The target is the CRISPR-associated endoribonuclease Cas2 from Actinomycetes.

Target sequence: MALTVLVCYDISADGIRARVAAYLQQWGDRIQRSVFVCSLAPEDLIEVIARLTAMVEPATDAVHILPACGTCWSRLVAIGQADREPDKPYWAAL

Starting minibinder sequence: SNPNDSDEEMKEQMELVVELFTKKMEKKVKKKSKEKQEKFKKLVDEMKEELEKGNYENVIQLMFKIVKVLQN

Here is the predicted structure of the unmutated complex.
Amino acid sequence: MALTVLVCYDISADGIRARVAAYLQQWGDRIQRSVFVCSLAPEDLIEVIARLTAMVEPATDAVHILPACGTCWSRLVAIGQADREPDKPYWAAL
Amino acid sequence: SNPNDSDEEMKEQMELVVELFTKKMEKKVKKKSKEKQEKFKKLVDEMKEELEKGNYENVIQLMFKIVKVLQN
């Protein structure tokens, strides 16, 4: 069984930030520039925590990880750019 | 309908996370100093306490702390 896990980050160094984004893309979908929603089995969450701990610099970087229950996740509200102009994704630079 | 049905599933998954994490880290901490073994034991106890309270964000924060202790 898998957890829905929201991962948000604020990483100063461009190289590290790009590597974190590339890493998280194998686990989930990018929903904002520095926000991913991931589907993680228990062993995968453990691996993600270990990898993020090794990649980020605690003095300059921040990572927030929120495991969300399925019903909580289904209540997510999208407003503004996420909902207003669907043909023009504001986070899309990929 | 019970509004906590998905909370029970999450609790079960987080219990498994903590079990697997603890087993994995126990193998690593055996090779570390007694001081680190004591820190590990204290942090695991705190993590299990937060798990029982349903404070899963605190569980994950403690997992980060434990990984950091064992890195150096």
């Amino acid at each position: 069984m898998a957890l829905t896990v929201l991962v948000c980050y604020d990483i100063s160094a461009d190289g590290i930030r790009a590597r974190v984004a590339a890493y998280l893309q194998q686990w989930g979908d990018r929903i904002q520039r520095s926000v991913f929603v991931c589907s993680l089995a228990p062993e995968d969450l453990i691996e993600v925590i270990a990898r993020l701990t090794a990649m980020v610099e605690p003095a300059t970087d921040a990572v927030h990880i929120l495991p969300a229950c399925g019903t909580c996740w289904s209540r997510l509200v999208a407003i503004g750019q996420a909902d207003r102009e669907p043909d023009k994704p504001y986070w899309a630079a990929l | 309908s019970n509004p906590n049905d998905s909370d029970e599933e999450m609790k079960e998954q987080m219990e498994l996370v903590v079990e697997l994490f603890t087993k994995k880290m126990e193998k690593k901490v055996k090779k570390k100093s007694k001081e680190k073994q004591e820190k590990f034991k204290k942090l695991v106890d705190e993590m299990k306490e937060e798990l029982e309270k349903g404070n899963y964000e605190n569980v994950i924060q403690l997992m980060f702390k434990i990984v950091k202790v064992l890195q150096n």

Every structure and outcome described here is a computed prediction, not a measurement.

## Candidate 1: V67→M

Binder V67, in helix 3, rests against target T53. With methionine there, the candidate comes out about level in the prediction, and the starting design remains the incumbent. M67 lies against target I49 and A50 instead, and binder V17 picks up target I46. The longer side chain seems to trade one contact for others of similar value.

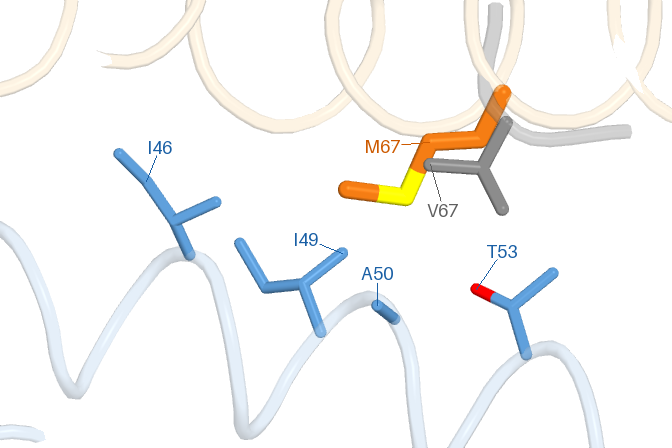
V67→M beside target I46, I49, A50 and T53, with the old side chain gray, the new one orange and target residues blue. Each close-up shows one of several predicted models, with close polar atoms joined by dashes; the text counts only contacts that most of the models share.

## Candidate 2: S6→A + K68→W

Binder S6, in helix 1, touches target C69 and hydrogen-bonds to T71, while binder K68, in helix 3, grazes target P58. Predicted binding is essentially unchanged, so neither substitution is kept. A6 loses the hydrogen bond, and W68 only skims target T53 and P58. The serine's bond appears dispensable, unless tryptophan offsets its loss.

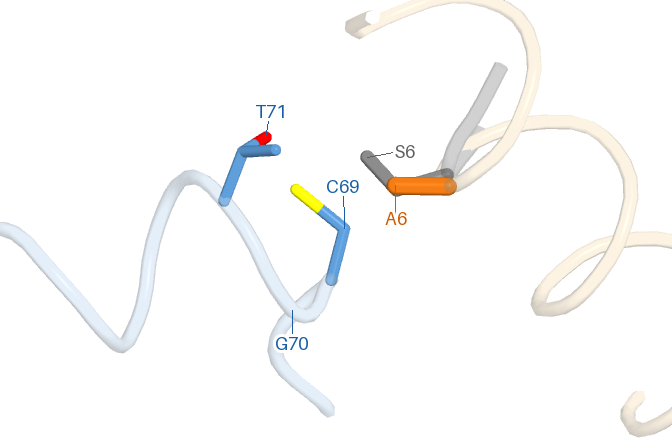
S6→A near target C69, G70 and T71.

## Candidate 3: M63→D + Q71→S

In binder helix 3, M63 sits against target I46 and I49, and Q71 brushes target T53 and A54. The pair comes out far behind in the prediction and is dropped. The binder can no longer be placed reliably. Burying a charged aspartate against isoleucines is the likeliest cause, though that substitution is not tested alone.

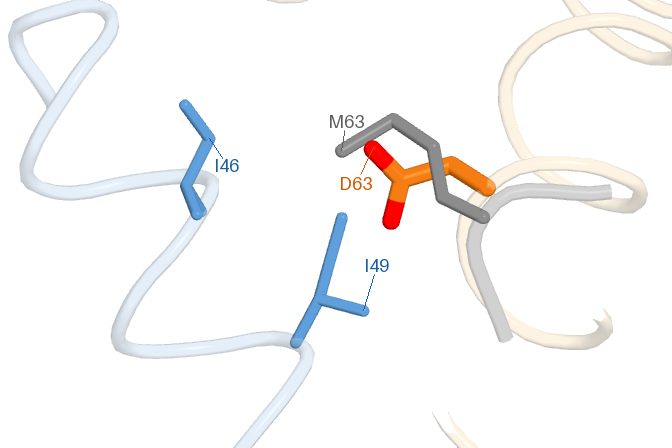
M63→D overlaid on the incumbent's pose, with target I46 and I49.

## Candidate 4: V17→K

Binder V17, in helix 1, nestles against target P42 and L45. The lysine variant is expected to be a much weaker binder, and the incumbent stands. No dependable bound arrangement emerges. A nonpolar spot that accommodates valine probably offers neither room for lysine nor compensation for its charge.

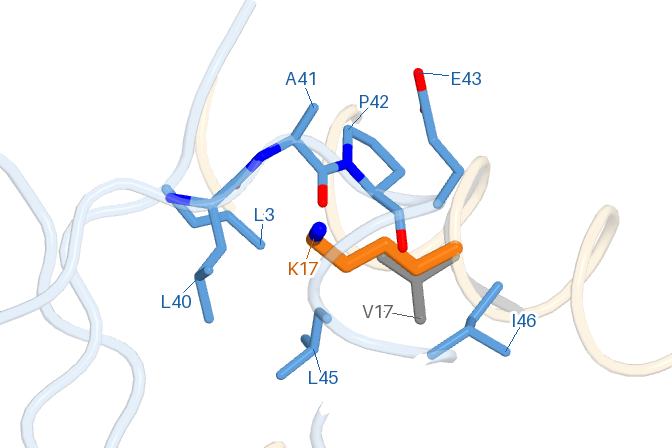
V17→K overlaid on the incumbent's pose, near target L3, P42, L45 and I46.

## Candidate 5: Q13→H + V17→R

Along binder helix 1, Q13 meets target M1 and L3, and V17 meets target P42 and L45. The prediction puts this candidate far behind, and it is discarded. Its position on the target is uncertain. Arginine plausibly repeats lysine's problem, leaving the effect of histidine unknown.

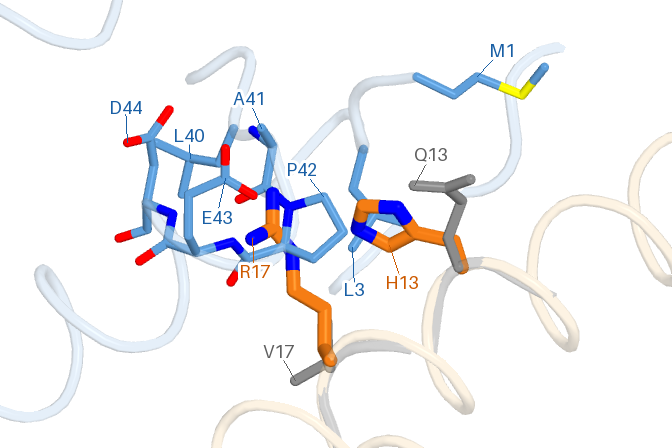
Q13→H + V17→R overlaid on the incumbent's pose, near target M1, L3, P42 and E43.

## Candidate 6: D7→E + K68→Q

Binder D7, in helix 1, only just reaches target C69, as binder K68 does target P58. This candidate comes out ahead in the prediction and becomes the incumbent. E7 settles against target C69 as binder S6 eases off it, Q68 grazes target T53 and P58, and binder V17 gains target I46. Glutamate's extra reach may help, but the two substitutions cannot be credited separately.

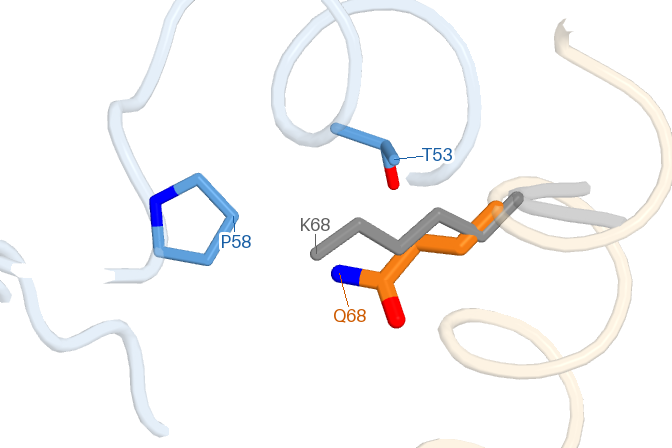
K68→Q beside target T53 and P58.

## Candidate 7: Q71→L

Binder Q71, at the end of helix 3, lightly touches target T53 and A54. Leucine leaves expected binding about the same and is not retained. L71 makes fuller contact with both residues, and binder V67 adds target A50. Extra packing at this edge apparently counts for little.

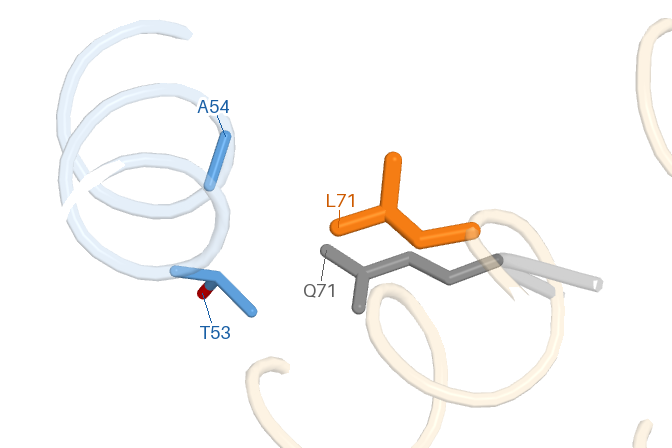
Q71→L next to target T53 and A54.

## Candidate 8: N4→S + V67→N

Binder N4, at the start of helix 1, has no persistent partner on the target, while V67 leans on target T53. The result is expected to be a stronger binder, and both substitutions carry forward.

S4 also stays clear of the target, and N67 touches target A50 and T53. Binder S6 gains a hydrogen bond to the target G70 backbone and M63 gains contact with target I46, though F64 loosens from target I49 and I65. Asparagine may suit the polar side of target T53, but neither substitution is isolated.

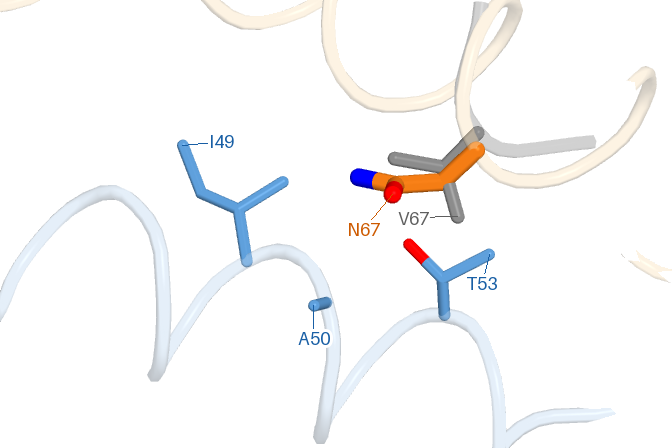
V67→N with target I49, A50 and T53.

## Candidate 9: S6→H + Y56→W

Binder S6 hydrogen-bonds to the backbone of target G70 and T71, and Y56, in helix 3, skims target P67. In the prediction the pair falls behind, so the incumbent stays. H6 still bonds to target T71 but not G70, and W56 remains only lightly engaged. Since alanine was tolerated at position 6 earlier, added bulk at either site may matter more than the lost bond.

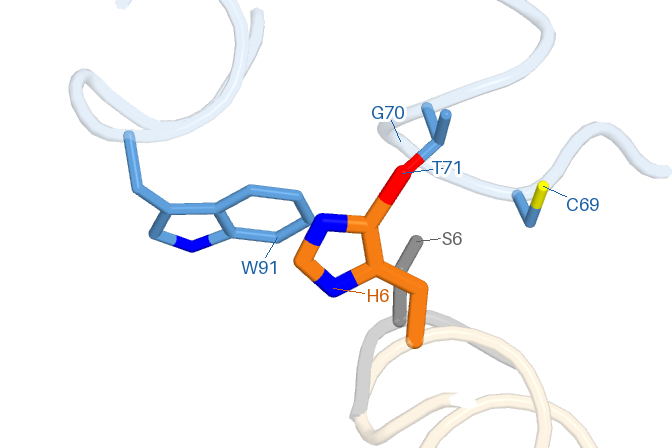
S6→H near target C69, G70, T71 and W91.

## Candidate 10: L16→R + L20→S

These leucines of binder helix 1 lie against target P42 and E43, respectively. A weaker binder is expected, and the substitutions are set aside. R16 keeps the contact with target P42, whereas S20 leaves target E43 and merely brushes I46. Serine covers less surface and favors helices less than leucine, which could explain the decline, although arginine may contribute.

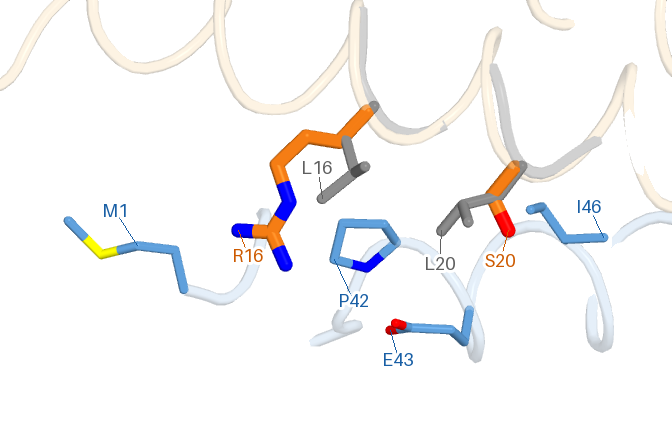
L16→R + L20→S with target M1, P42, E43 and I46.

## Candidate 11: V29→A

Binder V29 lies late in helix 1 and makes no lasting contact with the target. The prediction is roughly a tie, so valine stays. A29 is equally detached, suggesting that the interface depends little on this side chain.

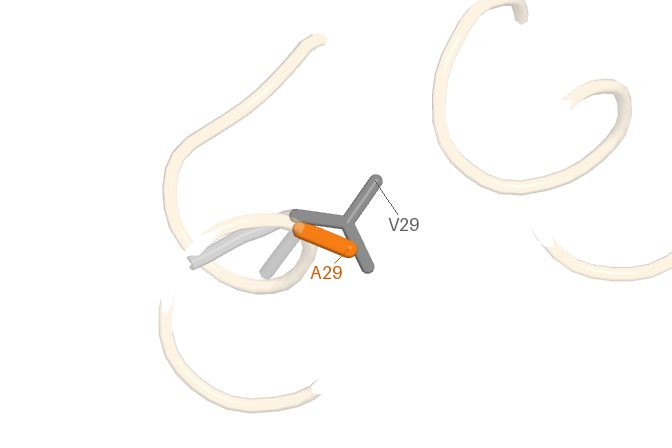
V29→A, with no target residue near enough to show.

## Candidate 12: K31→G

Binder K31, also late in helix 1, is away from the target. The candidate is expected to bind about as well as the incumbent, which is retained. G31 gains no target partner, though binder F64 now meets target I49, L52 and I65. That distant shift may simply reflect variation between modelled poses.

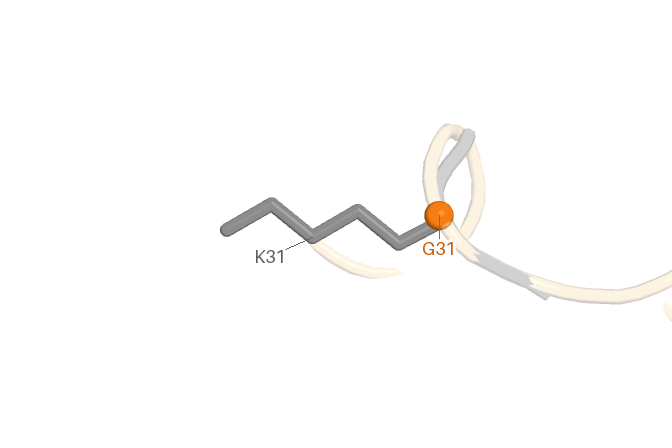
K31→G, with no target residue within drawing range.

## Candidate 13: E7→F + M63→T

In the incumbent, binder E7 grazes target C69 and M63 covers target I46 and I49. This pair comes out behind in the prediction and is not kept. F7 still only grazes target C69, and T63 scarcely reaches target I49. Binder S4 and D5 form new hydrogen bonds to the target backbone while S6 loses its own. Reduced cover of the isoleucines is a plausible cause, consistent with candidate 3.

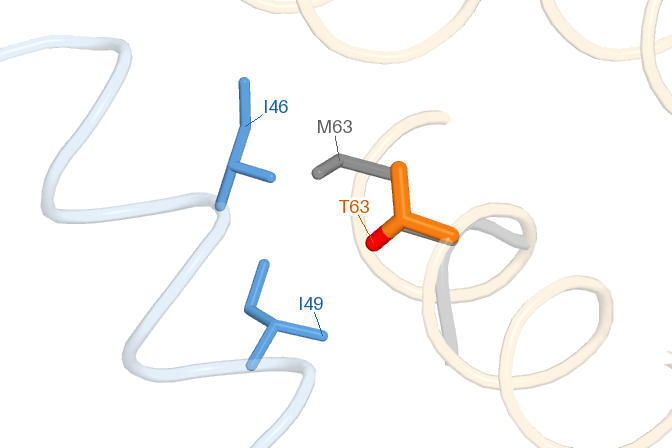
M63→T beside target I46 and I49.

## Candidate 14: F21→Y + N67→G

Binder F21, in helix 1, contacts target I46, and N67 contacts target A50 and T53. The variant is expected to be a far weaker binder, leaving the incumbent in place.

Y21 retains target I46, but G67 hardly meets target T53. Binder M63 loses target I46 as L20 gains it, and Q68 closes on target P58. Glycine removes a side chain and may loosen helix 3, while tyrosine's hydroxyl may be costly to bury. Either could be responsible.

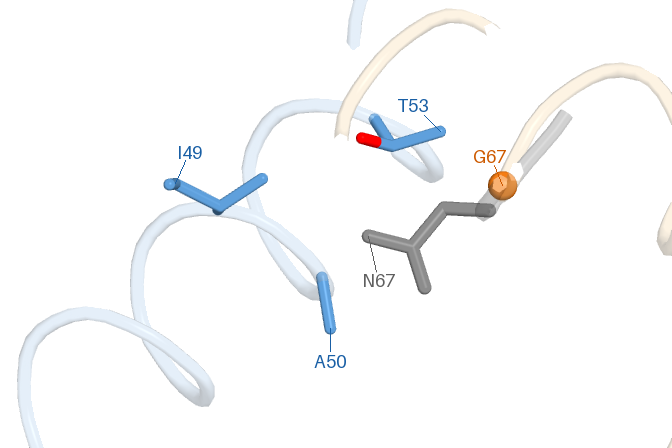
N67→G near target I49, A50 and T53.

## Candidate 15: L20→P

Binder L20, midway along helix 1, rests on target E43. Proline lands far behind in the prediction and is rejected. P20 touches target I46, binder F64 gains target I49, L52 and I65, and binder S6 loses its bond to target G70. These contacts do not explain so large a drop. More likely, proline, which lacks a backbone amide hydrogen, disturbs the helix.

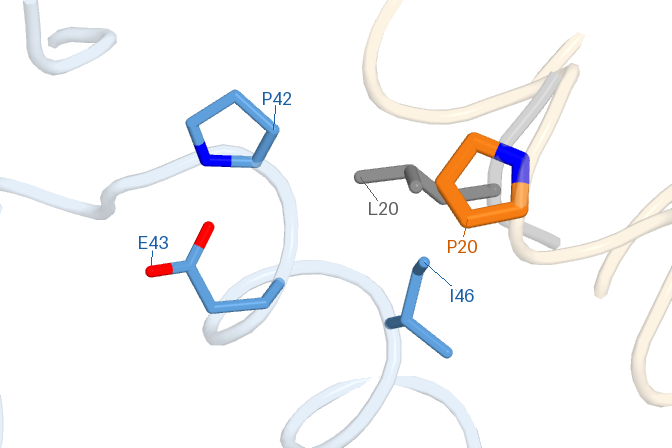
L20→P with target P42, E43 and I46.

## Candidate 16: V17→K + Q68→R

Binder V17 fits among target P42, L45 and I46, while Q68 skims target T53 and P58. Much weaker binding is predicted, and the incumbent holds. The modelled complex is too uncertain to read contacts from. V17→K did the same alone in candidate 4, so it probably suffices to explain this result.

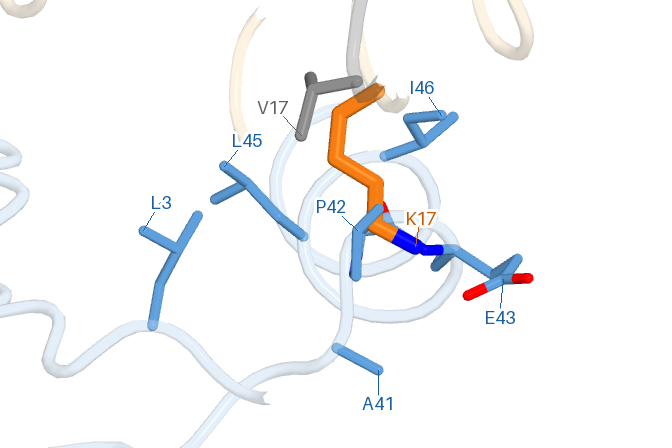
V17→K overlaid on the incumbent's pose, near target P42, E43, L45 and I46.

## Candidate 17: V59→A

Binder V59, in helix 3, has no sustained contact with the target. The alanine variant comes out far ahead in the prediction and takes over as incumbent.

A59 does not engage the target either. Elsewhere, binder S6 and E7 settle onto target C69 and M14 onto target P67, while M63 gives up target I46. A smaller side chain may let the binder's helices sit differently against each other and present a better-fitting face, but the contacts do not establish this.

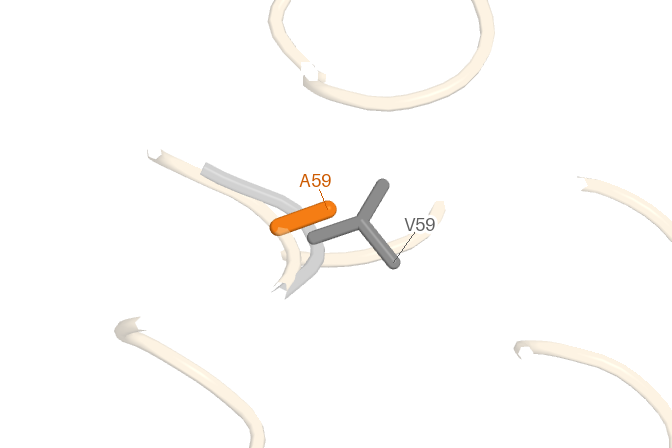
V59→A, with no target residue close enough to include.

## Candidate 18: S6→T + F64→Q

Binder S6 touches target C69 and bonds to the backbone of G70 and T71. Binder F64, in helix 3, sits among target I49, L52, T53, V63 and I65. The prediction places this pair far behind, and it is not adopted.

T6 loses the hydrogen bonds, and Q64 only brushes target I49, T53 and V63. Binder E7, E57 and Q61 also lose contacts, while S4, D5 and V17 gain some. Replacing an aromatic ring with a polar amide in a hydrophobic patch is probably the main cost, though threonine may share in it.

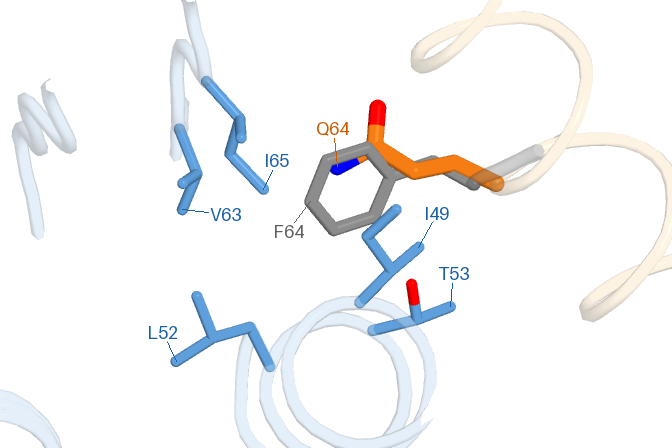
F64→Q among target I49, L52, T53, V63 and I65.

## The resulting design

Candidate 17 is the best overall, carrying N4→S + D7→E + V59→A + V67→N + K68→Q. It is expected to be a far stronger binder than the starting design, and its interface is modelled with confidence.

Final sequence: SNPSDSEEEMKEQMELVVELFTKKMEKKVKKKSKEKQEKFKKLVDEMKEELEKGNYENAIQLMFKINQVLQN

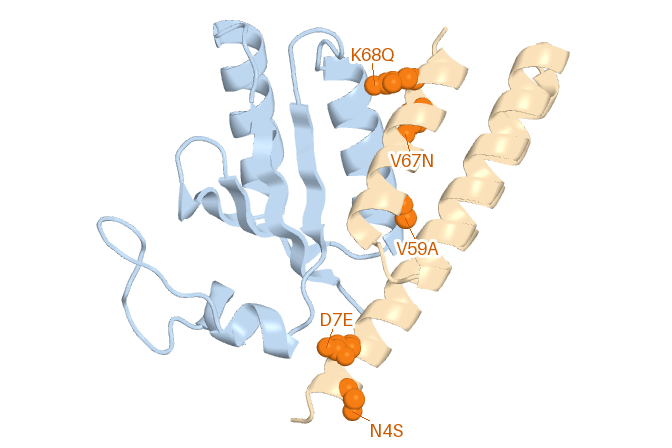
The whole final complex, with the target pale blue, the binder pale orange and side chains that differ from the start as orange spheres.

## What the predictions favor

The predictions favor a hydrophobic face built from binder helices 1 and 3. Its clearest requirement is a compact nonpolar residue at position 17, against target P42 and L45. Binder F21 and M63 cover target I46 and I49, respectively, and aromatic F64 fills the patch around target I49, L52 and I65. Evidence for these three comes only from paired substitutions. Binder M10, M14 and I60 add nonpolar contacts around target P67, but are never varied.

Polar side chains suit the rim: a small S6 and an E7 near target C69 to T71, N67 by target T53, and Q68 by target P58. Binder E57 and Q61, also unvaried, hydrogen-bond to target H64 and the V63 backbone. Larger hydrophobic residues at binder positions 67, 68 and 71 bring no evident gain. Away from direct contact, alanine is strongly favored over valine at position 59.

The predictions argue against long, positively charged side chains at binder position 17 and proline at 20, where leucine fares best. With less certainty, they also disfavor serine at 20, charged or polar replacements at 63 and 64, and glycine at 67.